# Shaping an antibody against a Micromonospora flavin reductase

The target is a flavin reductase from Micromonospora, possibly just one domain of it. The site is largely helical, mixing charged side chains with hydrophobic ones.

Target sequence: MWTCDACGRDWPCPATRATPTDAARRATLIPEFSRITRRAIRDLRGRPGGPDPIAIVRRFLWFLPLTDEEARAVALRLR

Starting antibody Fv: VH: EVQLLESGGGLVQPGGSLRLSCAASGFTSFILFMMWVRQAPGKGLEWVSGIPFFASTPVYADSVKGRFTISRDNSKNTLYLQMNSLRAEDTAVYYCAYPDDNFDVGGIMNIWGQGTMVTVSS VL: DIQMTQSPSTLSASVGDRVTITCRASQSIGNYLAWYQQKPGKAPKLLIYKASTLKSGVPSRFSGSGSGTEFTLTISSLQPDDFATYYCQQYYSLYTFGQGTKVEIK

Backbone model:
């Protein structure tokens, strides 16, 4: 579920994350990926040694230039 | 049951201002994204504006940029649309809408209010 | 801006008919396409999202198909409750509705 079928790496894969986005595309990405991030926080934090919620937010909301403080606030809101 | 209720519509002269409100109730989870959509009498649907919960990036249709401002008060679960410099072509029923957190897909309009009428006329 | 063009604008049909409405995007939108039904004086109702996924509670006579730039809504056997206006909507880059298709009783 959280790996890319095409490259075998963590989803979203590096090619996807490198693709530039404009404001109009980001507007539709935000609701979609906020939902995905909420699911990922629940799925990935349920295990011992799971990734920090800030890291999850940065991974799945990669198109937003968030500080650590902002990413923490987003992670708390998405729980 | 989730409900959206718009208010603040009415009759206003060209160049005037109105502020629309959308009260949300019955939610069991946090609202991630909210939108305004309008429909002129006898015409089709037109998306107006949207705002995410971390509100630094509201978005607008070109037809309203610079005149309308979307905002939200998360403590009241309320969405606002400040409409300035109103024109006759802004006459429409205004709906608030959102994709519902429990939906598998973001960016669609699953939950709609009943609408509030804005009439811009001399 | 992605333009959405629906056809036909108006369609006359009888109960029991198979109805097909088409929607064309000015550029590829993948499967980021929704269909809505609206009756006079009411808010729109979501029928289909992701081009072909039927929303829970929507009758199975409704189906959607297509990807990229060409999309179709089909009602397999028209019922009295289906006389309404139908809108497609892209949600790939901002949000744009088609002009609508009114389905009227023949």
């Amino acid at each position: 579920m959280w790996t890319c079928d095409a490259c075998g790496r963590d989803w979203p894969c590096p090619a996807t994350r490198a693709t530039p986005t404009d404001a109009a595309r980001r507007a539709t990405l935000i609701p979609e990926f906020s939902r995905i991030t909420r699911r990922a926080i629940r799925d990935l934090r349920g295990r011992p040694g799971g990734p920090d919620p800030i890291a999850i937010v940065r991974r799945f909301l990669w198109f937003l230039p968030l500080t650590d403080e902002e990413a923490r606030a987003v992670a708390l809101r998405l729980r | 049951e989730v409900q959206l209720l718009e208010s603040g519509g009415g009759l206003v002269q060209p160049g005037g201002s109105l502020r629309l409100s959308c009260a949300a109730s019955g939610f069991t989870s946090f609202i991630l994204f909210m939108m305004w959509v309008r429909q002129a009498p006898g015409k089709g649907l037109e998306w107006v504006s949207g705002i995410p919960f971390f509100a630094s990036t509201p978005v607008y249709a070109d037809s309203v940029k610079g005149r309308f401002t979307i905002s939200r008060d998360n403590s009241k679960n309320t969405l606002y649309l400040q409409m300035n410099s109103l024109r006759a072509e802004d006459t429409a029923v205004y709906y608030c809408a959102y994709p519902d957190d429990n939906f598998d897909v973001g960016g669609i309009m699953n939950i709609w209010g009943q609408g509030t009428m804005v009439t811009v006329s001399s | 801006d992605i333009q959405m063009t629906q056809s036909p604008s108006t369609l006359s049909a009888s109960v029991g008919d198979r109805v097909t409405i088409t929607c064309r995007a000015s550029q590829s939108i993948g499967n980021y396409l929704a269909w809505y039904q609206q009756k006079p004086g009411k808010a729109p109702k979501l029928l289909i999202y992701k081009a072909s996924t039927l929303k829970s509670g929507v009758p199975s006579r409704f189906s959607g198909s297509g990807s990229g730039t060409e999309f179709t809504l089909t009602i397999s056997s028209l019922q009295p409750d289906d006389f309404a206006t139908y809108y497609c909507q892209q949600y790939y880059s901002l949000y744009t509705f088609g002009q609508g298709t009114k389905v009227e009783i023949k």

Numbering runs sequentially along each chain. H: and L: mark the antibody's heavy and light chains, and unprefixed residues belong to the target. Nothing here is measured: structures are computed, and a prediction model's interface score decides each outcome. Each mutant is built on the template, the best design so far, and compared with it.

At the start, the heavy chain covers Ile30, Pro31, Leu64, Val74 and Leu78 and forms a salt bridge with Arg38. The light chain meets Ala24, Arg25, Thr28 and Glu32.

## 1. CDR-H1 and CDR-H3

Problem: How does H:Phe33Ser + H:Phe103Asp fare?

Solution: It ranks far worse. In the template, H:Phe33 rests on Pro31 and H:Phe103 grazes Arg35. Aspartate might seem a natural partner for arginine, but the mutant yields no reliable binding mode, so neither edit can be singled out.

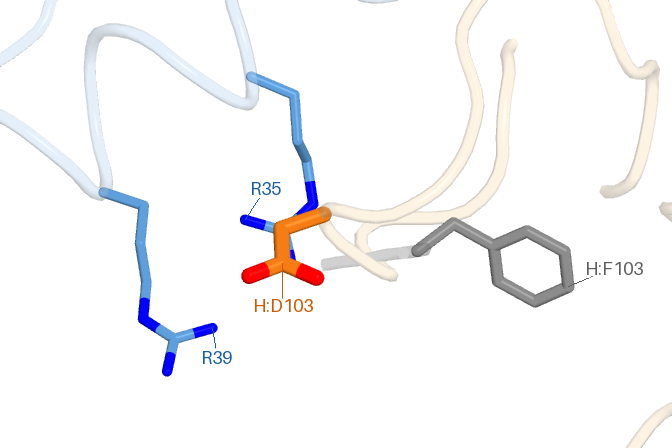
H:Phe103Asp overlaid on the template's pose near Arg35 and Arg39, with the old side chain gray, the new one orange and target residues blue. These views use one predicted model apiece and draw its polar contacts as dashes; some don't hold up in repeat predictions, and the text doesn't count them.

## 2. CDR-H1 and CDR-L1

Problem: What follows from H:Ser29Trp + L:Tyr32Arg?

Solution: The mutant scores below the template. H:Ser29 only brushes Arg38, while L:Tyr32 lies against Glu32 and hydrogen-bonds to it. Arginine could complement that glutamate, and tryptophan adds considerable bulk, but the model cannot place this antibody confidently enough to show what either does.

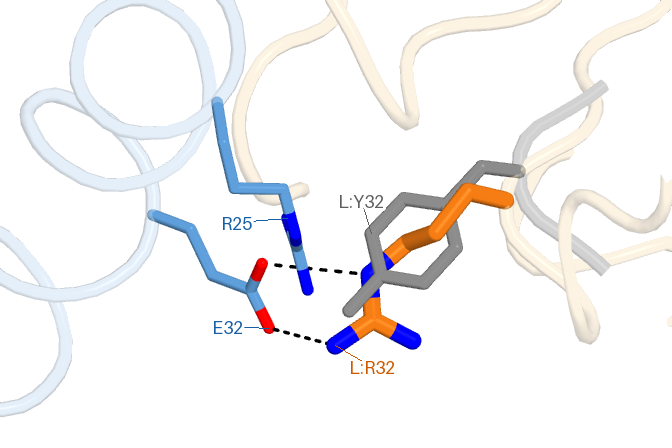
L:Tyr32Arg with Arg25 and Glu32.

## 3. CDR-H2 and CDR-H3

Problem: Where does H:Phe54Tyr + H:Asp104Asn rank?

Solution: It comes out behind in the prediction. H:Phe54 packs against Ile30, Leu64 and Val74; tyrosine keeps the first two but loses Val74. H:Asn104 gives up the aspartate's faint contact with Arg35. A hydroxyl may sit poorly in that hydrophobic patch, though the lost charge could also matter.

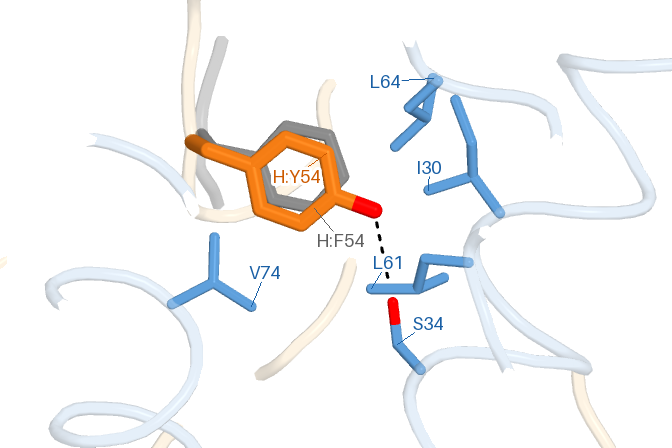
H:Phe54Tyr among Ile30, Leu64 and Val74.

## 4. CDR-H1 and CDR-L3

Problem: What does H:Phe33His + L:Tyr95Gln do?

Solution: It is far inferior by the score. The original rings lie on Pro31 and Thr28, respectively, and with these more polar replacements no dependable pose emerges. Losing the broad face of L:Tyr95 may contribute, but the pair cannot establish that.

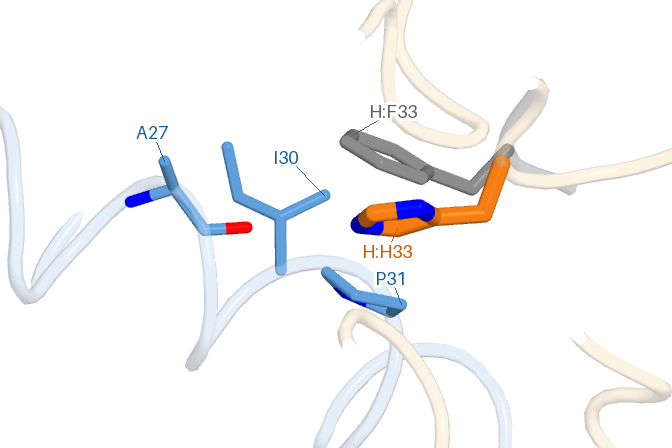
H:Phe33His overlaid on the template's pose beside Ala27, Ile30 and Pro31.

## 5. CDR-H1 and CDR-L3

Problem: How does H:Phe33Val + L:Tyr92Ile compare?

Solution: It scores far below the template. Branched aliphatic side chains replace the ring on Pro31 and the one on Arg25, where L:Tyr92 also makes backbone hydrogen bonds to Arg25 and Thr28. Again the model settles on no convincing complex. Every edit of H:Phe33 so far has had a companion, so its own importance remains open.

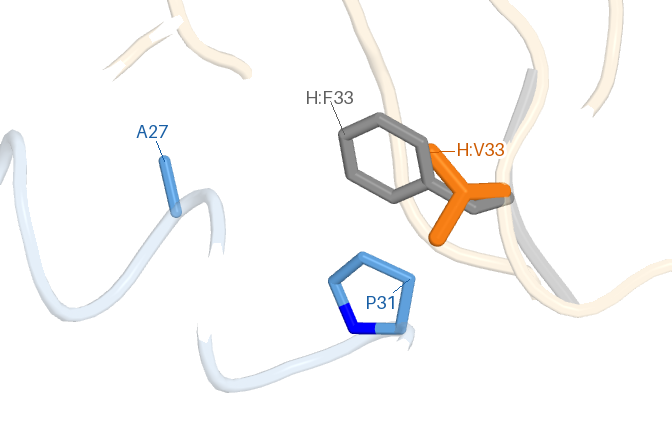
H:Phe33Val overlaid on the template's pose near Ala27 and Pro31.

## 6. CDR-H2 and CDR-L1

Problem: What is the effect of H:Thr57Tyr + L:Tyr32Arg?

Solution: It ranks better and becomes the template. H:Thr57 scarcely reaches Ile30, whereas the longer tyrosine packs on both Ile30 and Leu64. L:Arg32 trades the tyrosine's hydrogen bond and packing for a salt bridge with Glu32. Both changes plausibly help. Since mutant 2 carries the same arginine, its setback may stem from H:Trp29.

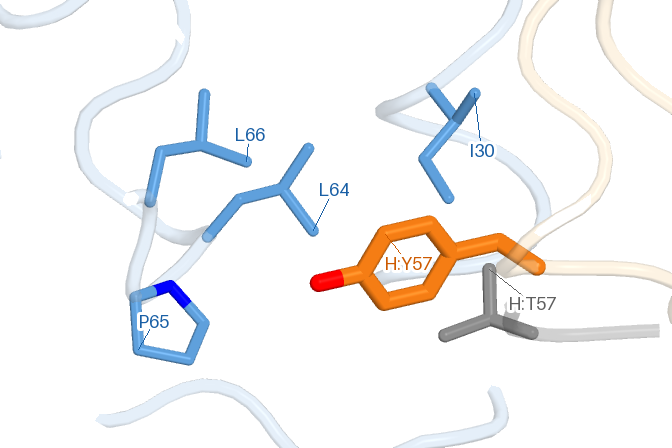
H:Thr57Tyr with Ile30, Leu64, Pro65 and Leu66.

## 7. CDR-H3

Problem: What happens with H:Phe103Trp + H:Asp104Asn?

Solution: The mutant ranks about level, and the template stays. H:Phe103 now makes a backbone hydrogen bond to Arg35, which tryptophan exchanges for packing. H:104 remains marginal to Arg35, and H:Leu32 loses Leu78. Asparagine seems tolerable here, which tentatively points to H:Tyr54 as the trouble in mutant 3.

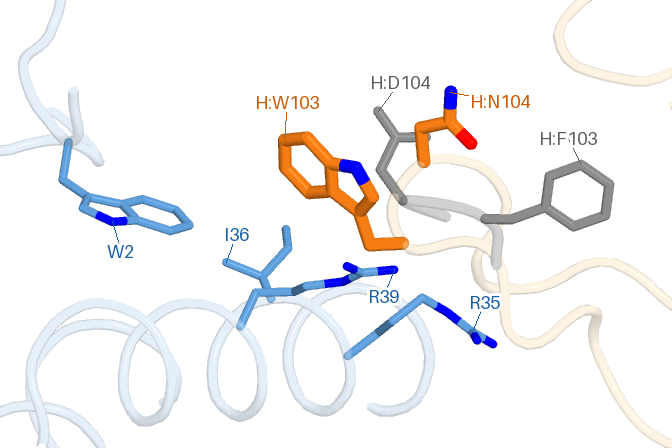
H:Phe103Trp + H:Asp104Asn near Arg35, Ile36 and Arg39.

## 8. CDR-H1 and CDR-H3

Problem: How does H:Leu32Trp + H:Gly106Ile score?

Solution: It roughly ties with the template and is set aside. Tryptophan covers the same residues as leucine: Ser34, Arg35, Arg38 and Leu78. Isoleucine packs on Pro31, Glu32 and Arg35, where glycine hardly makes contact. New backbone hydrogen bonds reach Arg35 and Thr28, but H:Phe53 loses Val74, H:Phe54 loses Leu64, and H:Phe30 moves from Arg77 to Arg38. Gains and losses may cancel.

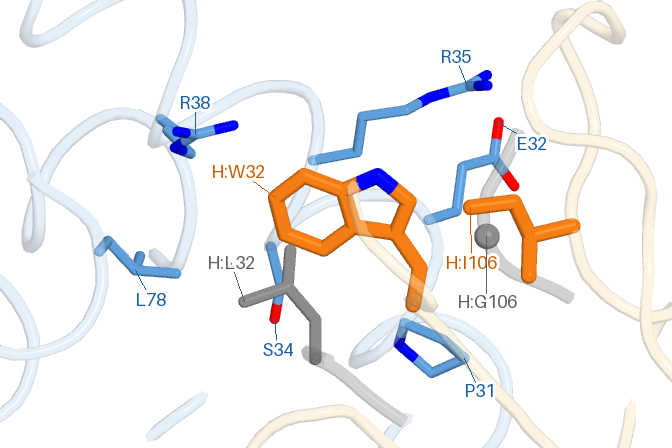
H:Leu32Trp + H:Gly106Ile with Pro31, Glu32, Ser34, Arg35, Arg38 and Leu78.

## 9. CDR-H2 and CDR-L3

Problem: What comes of H:Phe54Leu + L:Tyr95Trp?

Solution: It comes out ahead in the prediction, and both edits carry forward. Leucine only skims Leu64 and Val74, where phenylalanine packs. Tryptophan gives up the tyrosine's hydrogen bond to the Ala27 backbone but lies across both Ala27 and Thr28. Its broader ring may suit these small helix residues, although neither edit is tested alone.

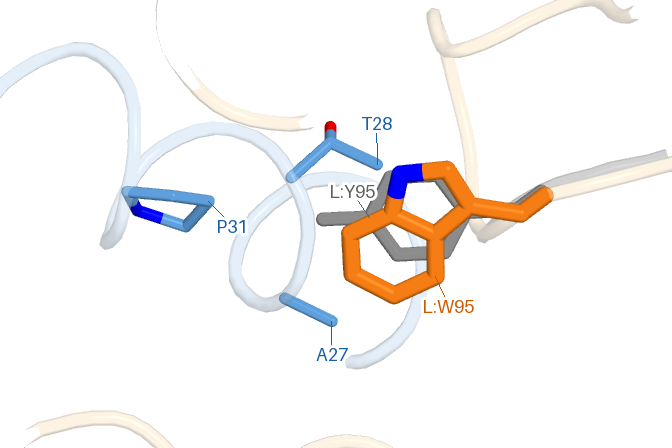
L:Tyr95Trp with Ala27, Thr28 and Pro31.

## 10. CDR-H1 and CDR-H2

Problem: Where does H:Phe30Asn + H:Phe53Pro land?

Solution: It is inferior by the score. Asparagine keeps the backbone hydrogen bond to Arg38 and adds hydrogen bonds with Arg77. Proline, however, retains only Leu78 from the phenylalanine's contacts with Ser34, Val74, Arg77 and Leu78. H:Tyr57 also loses Ile30, while H:Leu54 gains Leu66. The new contacts apparently cannot make up for the missing ring at H:53.

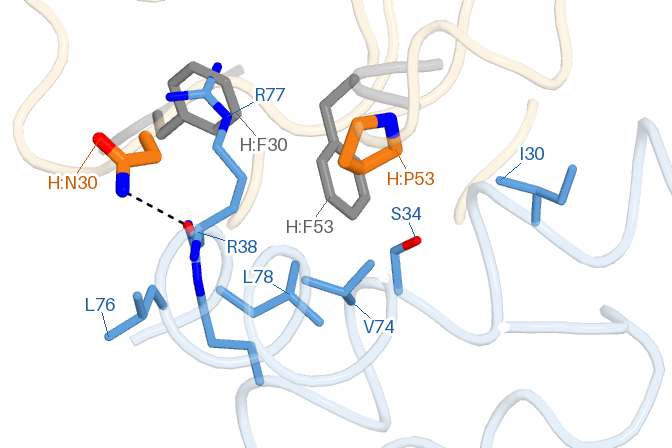
H:Phe53Pro and H:Phe30Asn with Ser34, Arg38, Val74, Arg77 and Leu78.

## 11. CDR-H2 and CDR-H3

Problem: How does H:Phe53Tyr + H:Asp104Leu perform?

Solution: It scores about the same, leaving the template in place. Tyrosine preserves the phenylalanine's packing and adds a hydrogen bond to Ser34, while H:Phe30 loses its backbone bond to Arg38. Leucine, like aspartate, only grazes Arg35. H:53 appears to accept either ring, and H:104 seems undemanding.

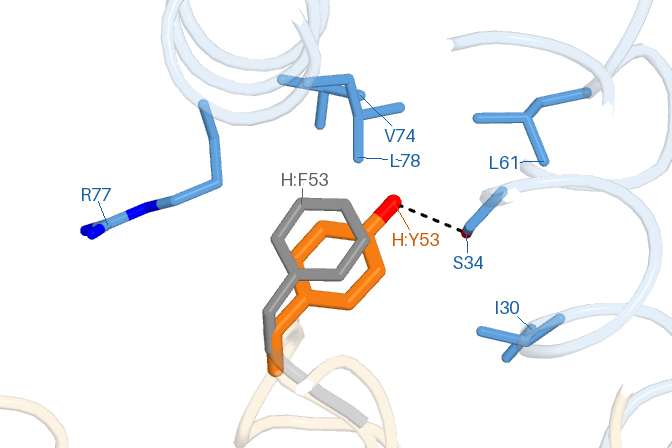
H:Phe53Tyr among Ser34, Val74, Arg77 and Leu78.

## 12. CDR-H3 and CDR-L3

Problem: What results from H:Val105Trp + L:Trp95Ser?

Solution: The mutant falls far behind in the prediction, with no trustworthy pose. H:Val105 sits at the fringe of Arg35, while L:Trp95 covers Ala27 and Thr28 as serine hardly could. Together with mutant 4, this suggests that L:95 needs a large ring, though the bulk of H:Trp105 may also interfere.

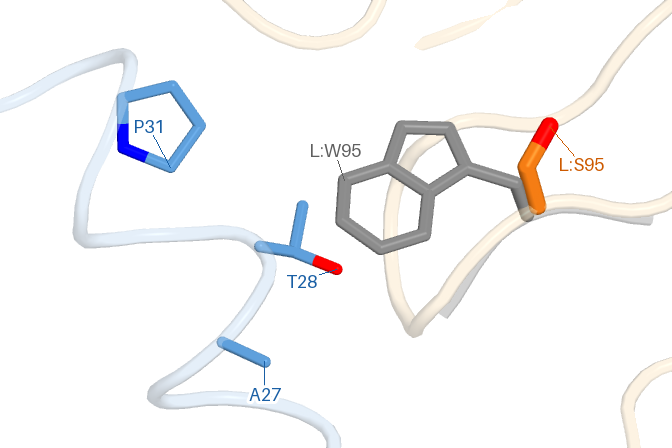
L:Trp95Ser near Ala27, Thr28 and Pro31.

## 13. CDR-H1 and CDR-H3

Problem: How does H:Phe30Asn + H:Ile108Ala rank?

Solution: It is about even with the template, which is retained. Asparagine keeps the backbone bond to Arg38 and replaces packing on Arg77 with a hydrogen bond to that residue's backbone. H:108 makes no lasting contact in either form. This strengthens the suspicion that proline causes the drop in mutant 10.

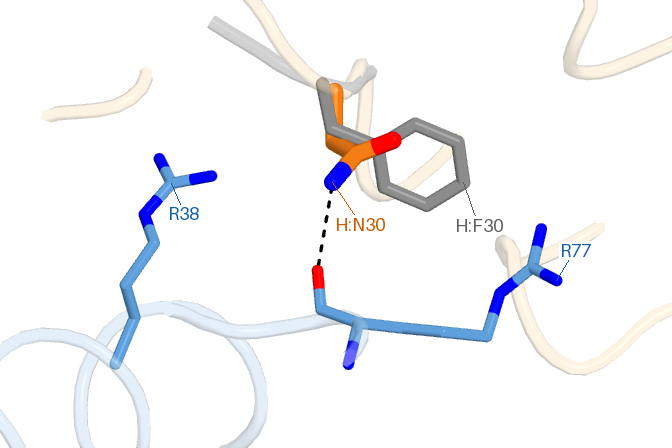
H:Phe30Asn with Arg38 and Arg77.

## 14. CDR-H1 and CDR-H3

Problem: What does H:Phe33Ala + H:Pro99Ile bring?

Solution: It is superior by the score and becomes the template. Alanine keeps little of the phenylalanine's contact with Pro31, and H:99 has no persistent target contact before or after. Their neighbors shift: H:Leu32 leaves Arg38 and gains Pro31, while H:Phe30 exchanges Arg77 and its backbone bond to Arg38 for packing on Arg38 and Leu78. The loops may settle differently, but the contacts do not clearly explain the gain. A ring at H:33 is evidently dispensable in this setting.

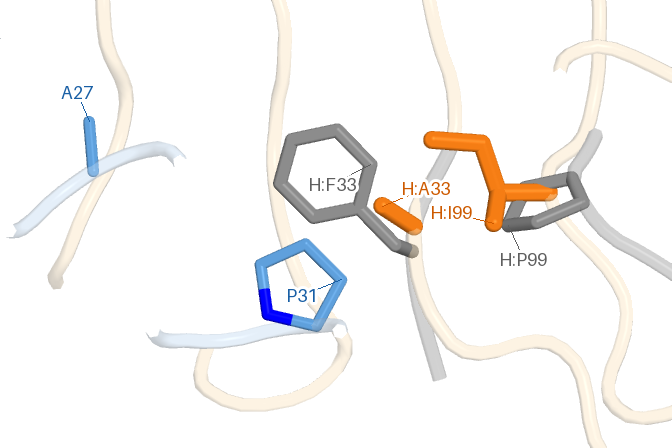
H:Phe33Ala + H:Pro99Ile with Ala27 and Pro31.

## 15. CDR-H1

Problem: How does H:Thr28Ser + H:Phe30Asn turn out?

Solution: It ranks worse. H:28 stays clear of the target, and asparagine loses the phenylalanine's packing on Arg38 and Leu78 without replacing it. H:Leu32 loses Ser34 and H:Gly106 its backbone bond to Glu32, although H:Asp101 gains Arg35 and L:Arg32 regains its salt bridge. Unlike in mutant 13, asparagine finds no partner, so the ring may matter more in this arrangement.

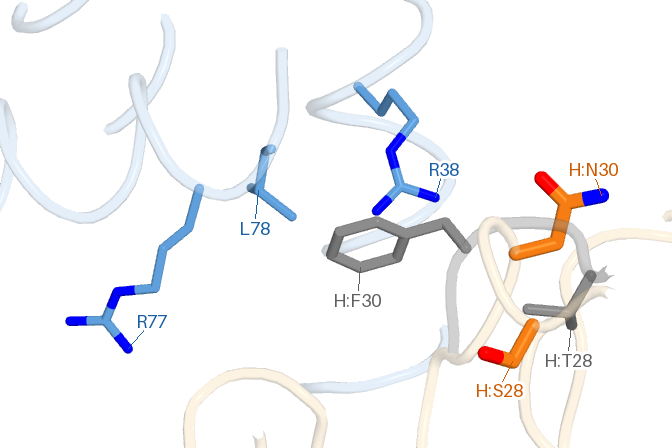
H:Phe30Asn and H:Thr28Ser with Arg38, Arg77 and Leu78.

## 16. CDR-L3

Problem: What is the outcome of L:Tyr92Trp + L:Leu94Ala?

Solution: It scores on a par with the template and is not kept. Tryptophan retains the packing and backbone bond with Arg25 and adds a backbone bond to Thr28. Alanine still touches Ala24, with its backbone bond moving from Thr28 to Ala24. Reliance on main-chain bonds may explain this tolerance.

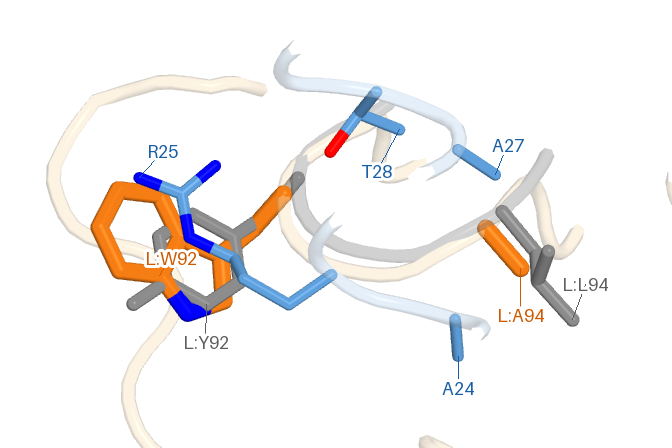
L:Tyr92Trp + L:Leu94Ala with Ala24, Arg25, Ala27 and Thr28.

## The final design

Mutant 14 is the overall best, carrying H:Phe33Ala + H:Phe54Leu + H:Thr57Tyr + H:Pro99Ile + L:Tyr32Arg + L:Tyr95Trp. It ranks far better than the start, with a moderately confident predicted interface.

Final sequence: VH: EVQLLESGGGLVQPGGSLRLSCAASGFTSFILAMMWVRQAPGKGLEWVSGIPFLASYPVYADSVKGRFTISRDNSKNTLYLQMNSLRAEDTAVYYCAYIDDNFDVGGIMNIWGQGTMVTVSS VL: DIQMTQSPSTLSASVGDRVTITCRASQSIGNRLAWYQQKPGKAPKLLIYKASTLKSGVPSRFSGSGSGTEFTLTISSLQPDDFATYYCQQYYSLWTFGQGTKVEIK

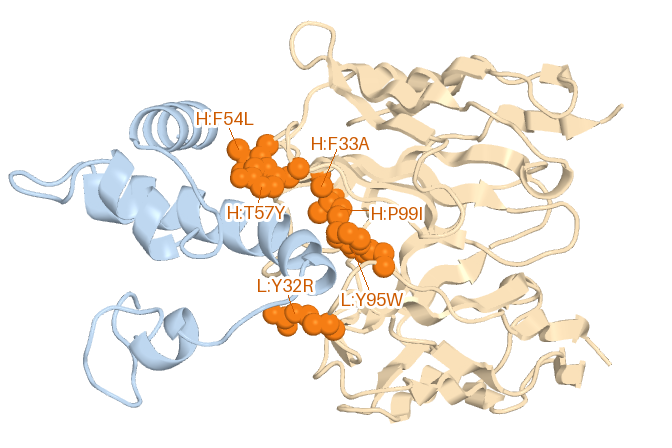
The final complex, with the target pale blue, the binder pale orange and side chains that differ from the start as orange spheres.

## What this target wants

The predictions favor aromatic rings on the target's hydrophobic surface and arginine stems: H:Phe30 on Arg38 and Leu78, H:Phe53 on Ser34, Arg77 and Leu78, H:Tyr57 on Ile30 and Leu64, L:Tyr92 on Arg25, and L:Trp95 on Thr28 and Pro31. Smaller hydrophobic residues fill in, with H:Leu32 on Pro31, Ser34 and Arg35, H:Pro52 on Ile30, H:Val59 on Ala27 and L:Leu94 on Ala24. Alanine serves at H:33 when paired with H:Ile99.

The polar anchors are the acidic H:Asp101, bridging Arg38 and Arg39, and backbone hydrogen bonds from H:Asp104, H:Gly106, L:Tyr92 and L:Leu94. The L:Arg32 salt bridge comes and goes, and framework H:Arg72 sits near the like-charged Arg77, a possible liability left untested.

The predictions disfavor mutants with smaller polar residues at L:95, proline at H:53, tyrosine at H:54, tryptophan at H:29 or H:105, or, in the final arrangement, asparagine at H:30. Because the edits all come in pairs, each preference remains an inference.